User: The target is a DUF3037 domain-containing protein from Rhodothermales: MPAFDYALVRAVWVPTGDAVTVGVLLQCRQARFLDVRLADGADAAARLGLDAALLGRSLGSVRQIVQGGAEAGPVGRLPPSERFHFLTAVRSTALQTTAVRTGVTDDPAAALDRIAHSVLGTRAEEASGLGTSPPASRV

The starting antibody Fv, numbered sequentially along its heavy chain (HC) and light chain (LC), is: VH: QVQLVESGGGLIQPGGSLRLSCAVSGFTVSDAIMTWVRQAPGKGLEWVSVIYYLDLINYADSVVGRFTISRDNSKNTLYLQMNSLRAEDTAVYYCASTSPESVLSQPLAYWGQGTLVTVSS VL: DIQMTQSPSTLSASVGDRVTITCRASQSDDDYVAWYQQKPGKAPKLLIYDTDNLESGVPSRFSGSGSGTEFTLTISSLQPDDFATYYCQQTRLSTEITFGQGTKVDIK

Predicted complex (target, then binder):
């Protein structure tokens, strides 16, 4: 079964390190798959005392970079694996990822959905991320 | 021709605020990774803050919570809002950027002349 | 995060000498390294990017090499214009920008 990598996306209040998981980012290099599941961030912003508009824009930027293409700037032209590396190395005042973890799967989209339900539950927003595999369907 | 020009430095007392500006010509400020780098007198280069594509931002630990990086695309200008200034913030502050054509790395191809910030009583 | 450690901190050399400055990364990664020259009262100037690529307009006596955790800047025949402080930087795309502490090249 092909290997995949994933990281949790977290909203963070930097002075204390308090964090709320707001998403899951996953790649499968062999399938050229890259996709993300994100909560809207409003609950996380309220719980952490973050600027909700800023957090929302940062989450939108993550989606655009996952989708790739010219609209995400020069980083959008990178291969999926390099966009994954960029996103997992990115830190901001409000948005970070966990360390990368690995697994194996024949179906990266299903693996992403299972991890997202485990860590976001019903907070998951409908994802529109575009990897090199078939687009994630709306639930 | 690429040019970065910093302004807004000066003398300020501890606890004060300053806003630095970096006027950019020769490329669109949103097409490159923009940074602030400072150098205390007689010291090495210290990264302060970075703004990436789509407003992904990070700060050095020494300034997080006190400094805010931003840009205004209509004026093609990068900013650094510095609040709660301390004596250890005394430095020359450089605006620096990657080339818009950089893809896999972030070498700082363009630098401004620097603007001096002095924080003392 | 990756830390960059330069050696030596200072060196004395004569015009015509071969000079080598080393930068060591704290983690083995597929890192890209840049080198900068800075003269007193001036902004840094990019010399080398992506470990071994010479920036446009930089004299060919400058070269870079390295891989893994160890990277070098070499000046094959030191010229009077080369007395300056040199910095390395890790340049893989990330939200962290890390400079070495600098190497001052003084006239002997």
């Amino acid at each position: 079964m092909p290997a995949f990598d994933y990281a949790l996306v977290r909203a963070v209040w930097v002075p204390t390190g308090d964090a709320v998981t707001v998403g899951v980012l996953l790649q499968c290099r062999q399938a050229r798959f890259l996709d993300v599941r994100l909560a809207d961030g409003a609950d996380a912003a309220a719980r952490l005392g973050l600027d909700a508009a800023l957090l929302g824009r940062s989450l939108g930027s993550v989606r655009q970079i996952v989708q790739g293409g010219a609209e995400a700037g020069p980083v959008g032209r990178l291969p999926p694996s390099e966009r994954f590396h960029f996103l997992t190395a990115v830190r901001s005042t409000a948005l970070q990822t966990t360390a990368v973890r690995t697994g194996v799967t024949d179906d990266p989209a299903a693996a992403l959905d299972r991890i997202a339900h485990s860590v976001l539950g019903t907070r998951a927003e409908e994802a529109s991320g575009l990897g090199t595999s078939p687009p994630a369907s709306r639930v | 021709q690429v040019q970065l020009v910093e302004s807004g430095g000066g003398l300020i007392q501890p606890g004060g605020s300053l806003r630095l500006s970096c006027a950019v010509s020769g490329f669109t400020v949103s097409d490159a990774i923009m940074t602030w780098v400072r150098q205390a007198p007689g010291k090495g280069l210290e990264w302060v803050s970075v703004i990436y594509y789509l407003d992904l931002i990070n700060y050095a630990d020494s300034v997080v919570g006190r400094f805010t990086i931003s840009r205004d695309n209509s004026k093609n200008t990068l900013y650094l809002q510095m609040n709660s200034l301390r004596a250890e913030d005394t430095a020359v502050y450089y605006c620096a950027s990657t080339s818009p054509e950089s893809v896999l790395s972030q070498p700082l191809a363009y630098w401004g002349q620097g603007t001096l910030v002095t924080v003392s009583s | 995060d990756i830390q960059m450690t330069q050696s030596p901190s200072t060196l004395s050399a004569s015009v015509g000498d071969r000079v080598t400055i080393t930068c060591r990364a704290s983690q083995s990664d597929d890192d890209y390294v840049a080198w900068y020259q800075q003269k007193p009262g001036k902004a840094p100037k990019l010399l080398i990017y992506d470990t071994d690529n010479l920036e446009s307009g930089v004299p060919s006596r400058f070269s870079g090499s390295g891989s893994g955790t160890e990277f070098t800047l070499t000046i094959s025949s030191l010229q009077p214009d080369d007395f300056a402080t040199y910095y390395c930087q890790q340049t893989r795309l990330s939200t962290e920008i890390t400079f070495g502490q600098g190497t001052k090249v003084d006239i002997k």

Expert: Every structure and binding outcome here is a computed prediction, not a measurement.

User: Are HC Y52R, HC Y59L and LC T95E together likely to make the binder stickier?

Expert: No, likely less sticky, so the starting design stays the baseline. HC Y52 rests against target F86, LC T95 grazes target A89, and HC Y59 has no steady contact. The mutant cannot be placed reliably, but trading an aromatic ring for a charge beside F86 may be costly.

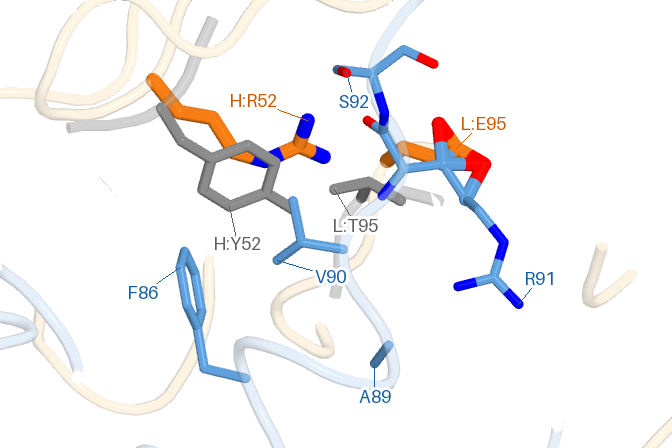
LC T95E and HC Y52R near target F86, A89 and R91, with old side chains gray, new ones orange and target residues blue. These views use one predicted model apiece and draw its polar contacts as dashes; the discussion ignores those that don't recur across predictions.

User: Does the mutant with LC D29I, V33L and E96P lose affinity?

Expert: No, it gains a great deal of predicted affinity and becomes the baseline. LC positions 29 and 33 have no steady target contact before or after. Proline removes the salt bridge from LC E96 to target R91, and the one from LC R92 to target E82 also goes. Meanwhile, HC Y52 gains target V90, HC Y53 gains target F86, and HC L56 trades target F86 for S58. The edits may reshape the LC loops in a way that improves HC packing, though none can be credited alone.

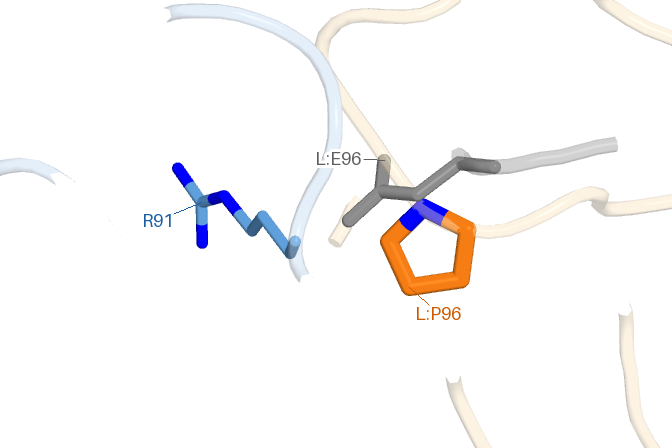
LC E96P beside target R91.

User: How would HC D31P, HC L54Q and LC L93I change engagement with the target?

Expert: They weaken predicted engagement sharply. In the baseline, HC L54 nestles among target S61, Q64, I65 and A72, with a backbone hydrogen bond to S61. HC D31 brushes target P74, and LC L93 leans on target F86. No trustworthy pose emerges, but glutamine may be too polar for the leucine's niche.

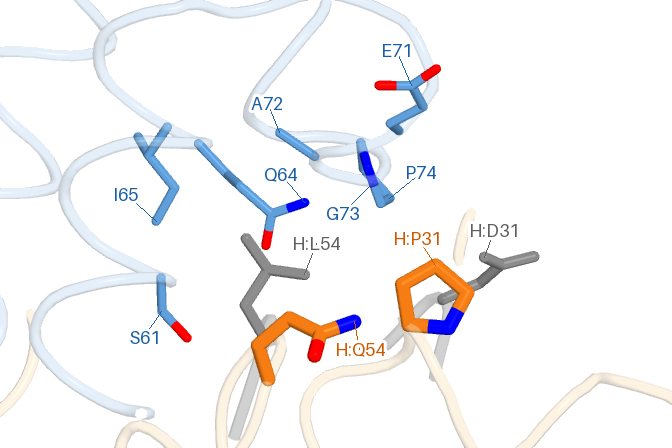
HC L54Q and D31P, overlaid on the baseline pose, with target S61, Q64, I65, A72 and P74.

User: Do HC Y52L, P100Y and S102D make the association less stable?

Expert: Yes, the modelled association becomes far less stable. HC Y52 lies against target F86 and V90, while HC P100 and S102 have no lasting contacts. The new arrangement is uncertain. Leucine stays hydrophobic but lacks the broad ring, which could matter, as could a reshaped CDR-H3 loop.

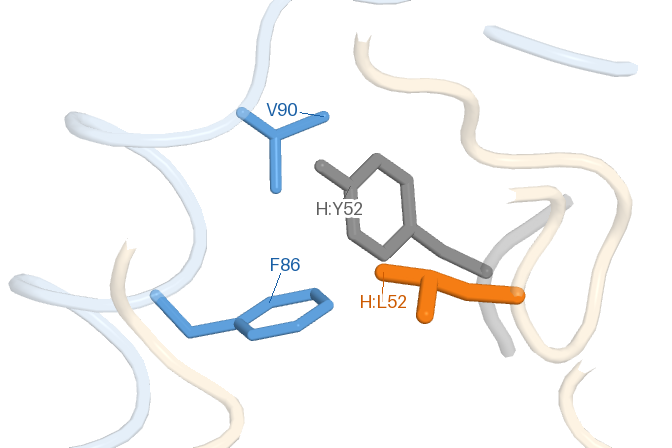
HC Y52L with target F86 and V90.

User: Do HC I57T and LC I29V strengthen the binder's hold?

Expert: No, predicted binding gets much weaker. The HC I57 backbone hydrogen-bonds to target S92 and T93, whereas threonine only skims target V90, R91 and S92. The binder shifts, parting HC Y53 from target F86 and HC V103 from target V75 and L78. LC position 29 stays off the target. A side chain can influence where its backbone sits, which may explain the lost bonds, but an indirect effect of LC I29V is also possible.

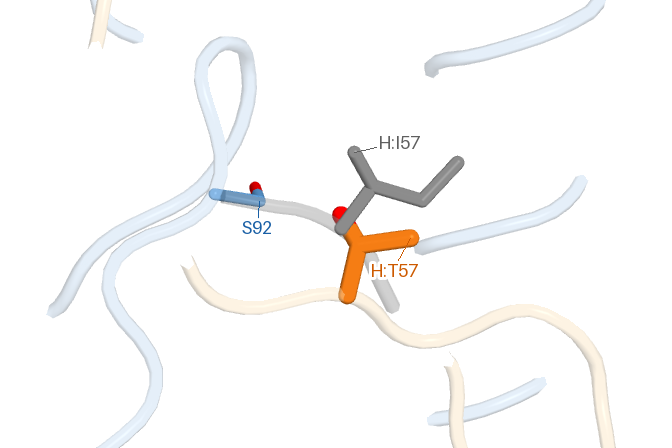
HC I57T beside target S92.

User: Sort the mutant with HC L108F, LC I29V and LC T95S: stronger binder, weaker binder or no change.

Expert: A much weaker binder, by prediction. HC position 108 and LC position 29 make no steady contact either way, and LC S95 newly grazes target A89. HC I57 loses its hydrogen bond to target S92, but these small differences hardly explain the drop. LC I29V is shared with the previous mutant, making it a suspect, though an unproven one.

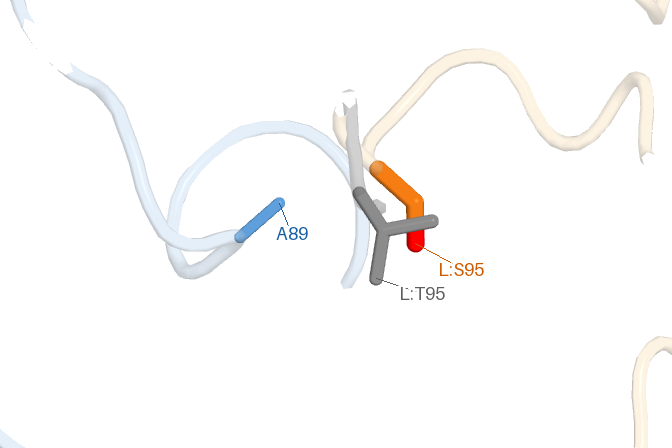
LC T95S near target A89, with the baseline binder overlaid on the mutant's pose.

User: Are HC L54W, HC L56E and LC L93I likely to make the binder stickier?

Expert: No, they are predicted to make it far less sticky. HC L54 sits by target I65, HC L56 meets target S58, S61 and V90, and LC L93 touches target F86. The mutant's contacts are unresolved. Tryptophan may crowd its site, and glutamate would pay to shed water beside a nonpolar surface.

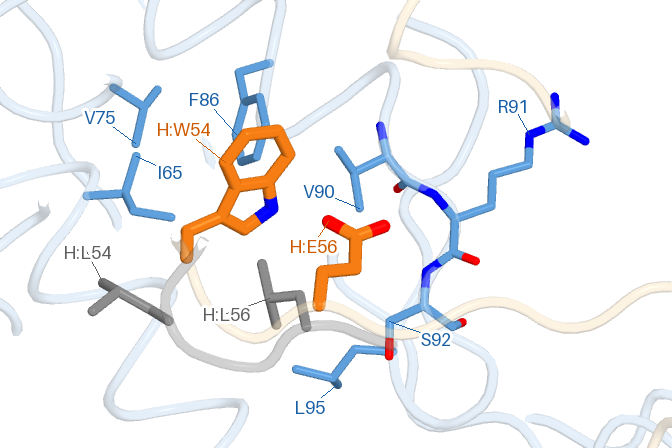
HC L54W and L56E, overlaid on the baseline pose, with target I65, V75, F86 and V90.

User: Does the mutant with HC Y52W, HC S105K and LC N53S lose affinity?

Expert: Yes, much of the predicted affinity is lost, and no dependable pose remains. Of the replaced residues, only HC Y52 steadily touches the target, at F86 and V90. Tryptophan is aromatic too but may be too bulky there, although the other edits could contribute.

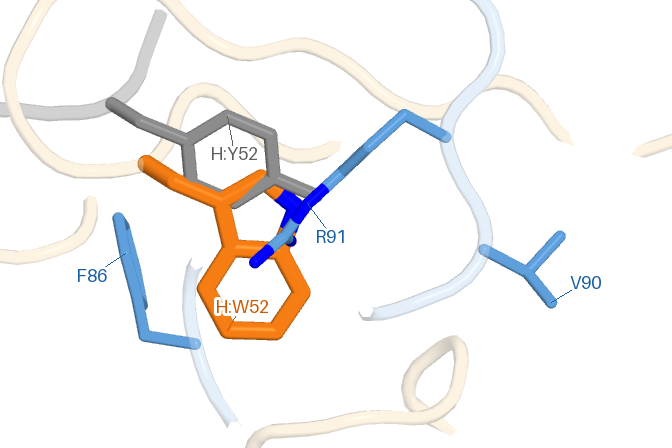
HC Y52W with target F86, V90 and R91.

User: How would HC L54G and L56F change engagement?

Expert: They greatly weaken modelled engagement. Both leucines lie along the target helix around S61, and the mutant has no clear placement. Glycine removes a packing side chain and loosens the backbone, while phenylalanine adds a rigid ring. With the earlier mutants, this suggests that medium-sized aliphatic residues suit this patch.

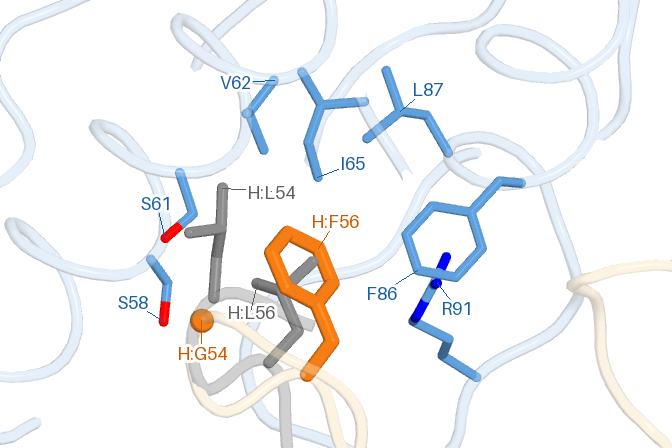
HC L56F and L54G with target S58, S61, I65 and F86.

User: Do HC Y59W, LC L93V and LC S94E make the association less stable?

Expert: Yes, it is expected to be far less stable. In the baseline, HC Y59 rests on target T93, LC L93 meets target F86, and LC S94 just reaches target A89. The new contacts are unknown, but valine may fall short of F86, and tryptophan or glutamate may fit poorly.

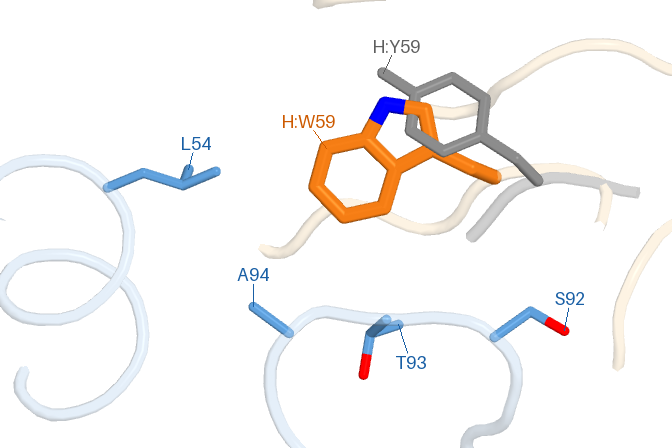
HC Y59W with target L54, S92, T93 and A94.

User: Do LC D31I, R92Y and T95P strengthen the binder's hold?

Expert: No, computed binding gets much weaker, with no convincing pose. None of these residues steadily touches the target in the baseline, so contacts do not explain the result. Altered loop shape is one possibility.

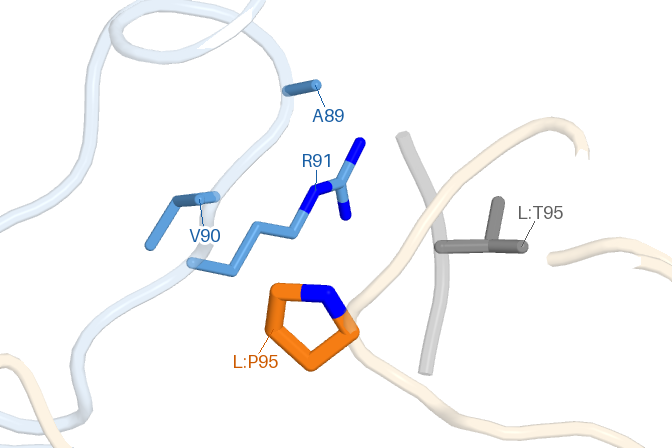
LC T95P, overlaid on the baseline pose, with target A89, V90 and R91.

User: Which bin fits HC D31V with LC S94I: stronger, weaker or no change?

Expert: Weaker, by a wide predicted margin. HC D31 and LC S94 only brush target P74 and A89, respectively, and the mutant cannot be positioned with confidence. Such light contacts explain little, though branched hydrophobic side chains may be awkward at these sites.

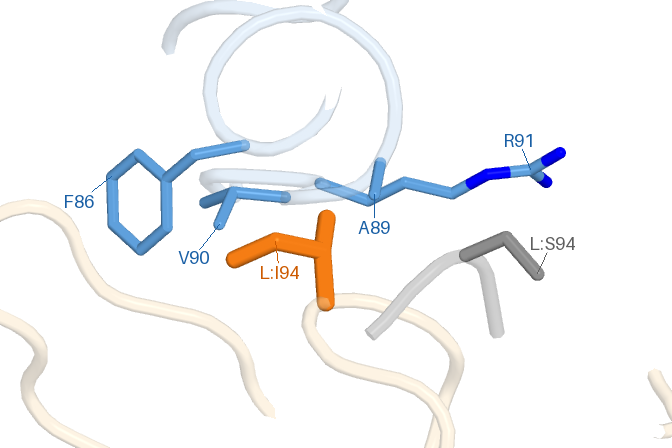
LC S94I, overlaid on the baseline pose, with target F86, A89, V90 and R91.

User: Are HC L104A and LC L93Y likely to make the binder stickier?

Expert: No, the prediction is far less sticky. HC L104 spans target L78, E82 and F86, and LC L93 also presses on F86. The mutant's geometry is unclear, but alanine could leave a gap while tyrosine crowds the same patch.

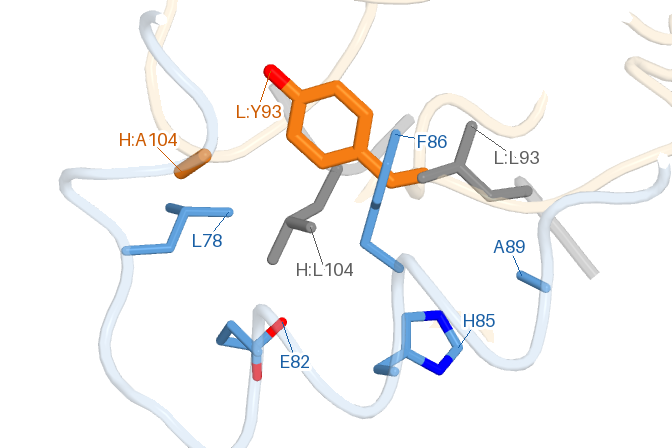
LC L93Y and HC L104A with target L78, E82, H85, F86 and A89.

User: Does the mutant with HC P107L and LC T95S lose affinity?

Expert: No, it gains predicted affinity and becomes the baseline. Neither position has a steady target contact before or after, but HC D31 now settles against target P74. Replacing proline may let CDR-H3 relax, although the two edits cannot be separated. LC T95S also appears in an earlier mutant predicted to be much weaker, so the accompanying edits evidently matter.

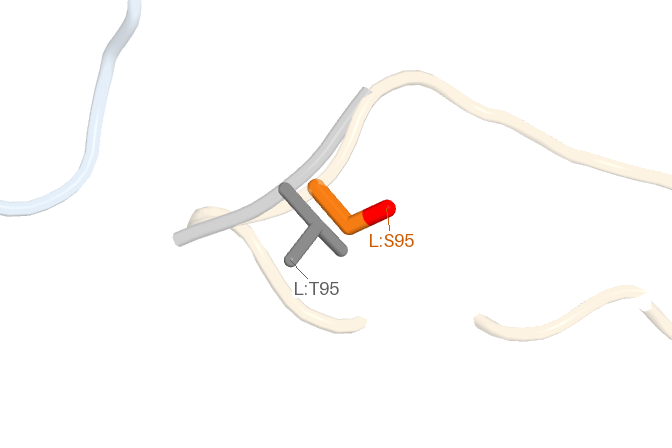
LC T95S, with no target residue close enough to draw.

User: Which design is best overall, and what does this target want?

Expert: The best carries LC D29I, V33L, T95S and E96P plus HC P107L, and is predicted to bind far better than the start: VH: QVQLVESGGGLIQPGGSLRLSCAVSGFTVSDAIMTWVRQAPGKGLEWVSVIYYLDLINYADSVVGRFTISRDNSKNTLYLQMNSLRAEDTAVYYCASTSPESVLSQLLAYWGQGTLVTVSS VL: DIQMTQSPSTLSASVGDRVTITCRASQSIDDYLAWYQQKPGKAPKLLIYDTDNLESGVPSRFSGSGSGTEFTLTISSLQPDDFATYYCQQTRLSSPITFGQGTKVDIK

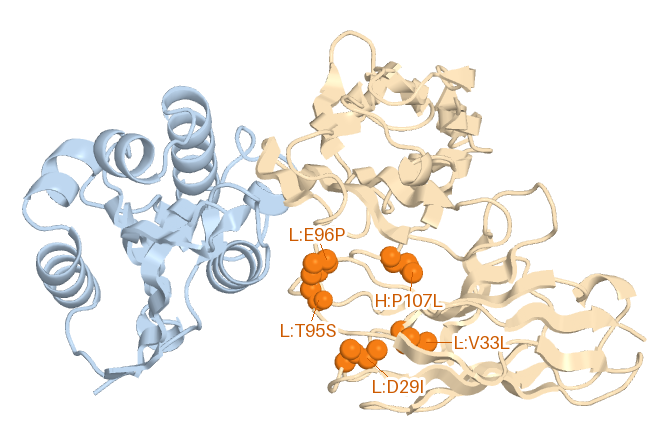
The whole final complex, with the target pale blue, the binder pale orange and side chains that differ from the start as orange spheres.

The predictions favor close hydrophobic packing around target F86, supplied by tyrosines at HC 52 and 53 and leucines at HC 104 and LC 93. They also favor leucines at HC 54 and 56 along the target helix from S58 to I65, and valine at HC 103 against target P74, V75 and L78. HC I57, N58 and Y59 hold the target loop from R91 to T93 through packing and hydrogen bonds to its backbone. Small polar residues, HC D31 and LC S94, meet target P74 and A89.

Mutants that resize the central tyrosine or leucines, or make them more polar, fare worse in the models, as do those with LC I29V, although every edit comes with others. The starting salt bridges appear dispensable. The predicted gains come from keeping the packing residues intact while changing nearby loop positions that end up without steady target contact.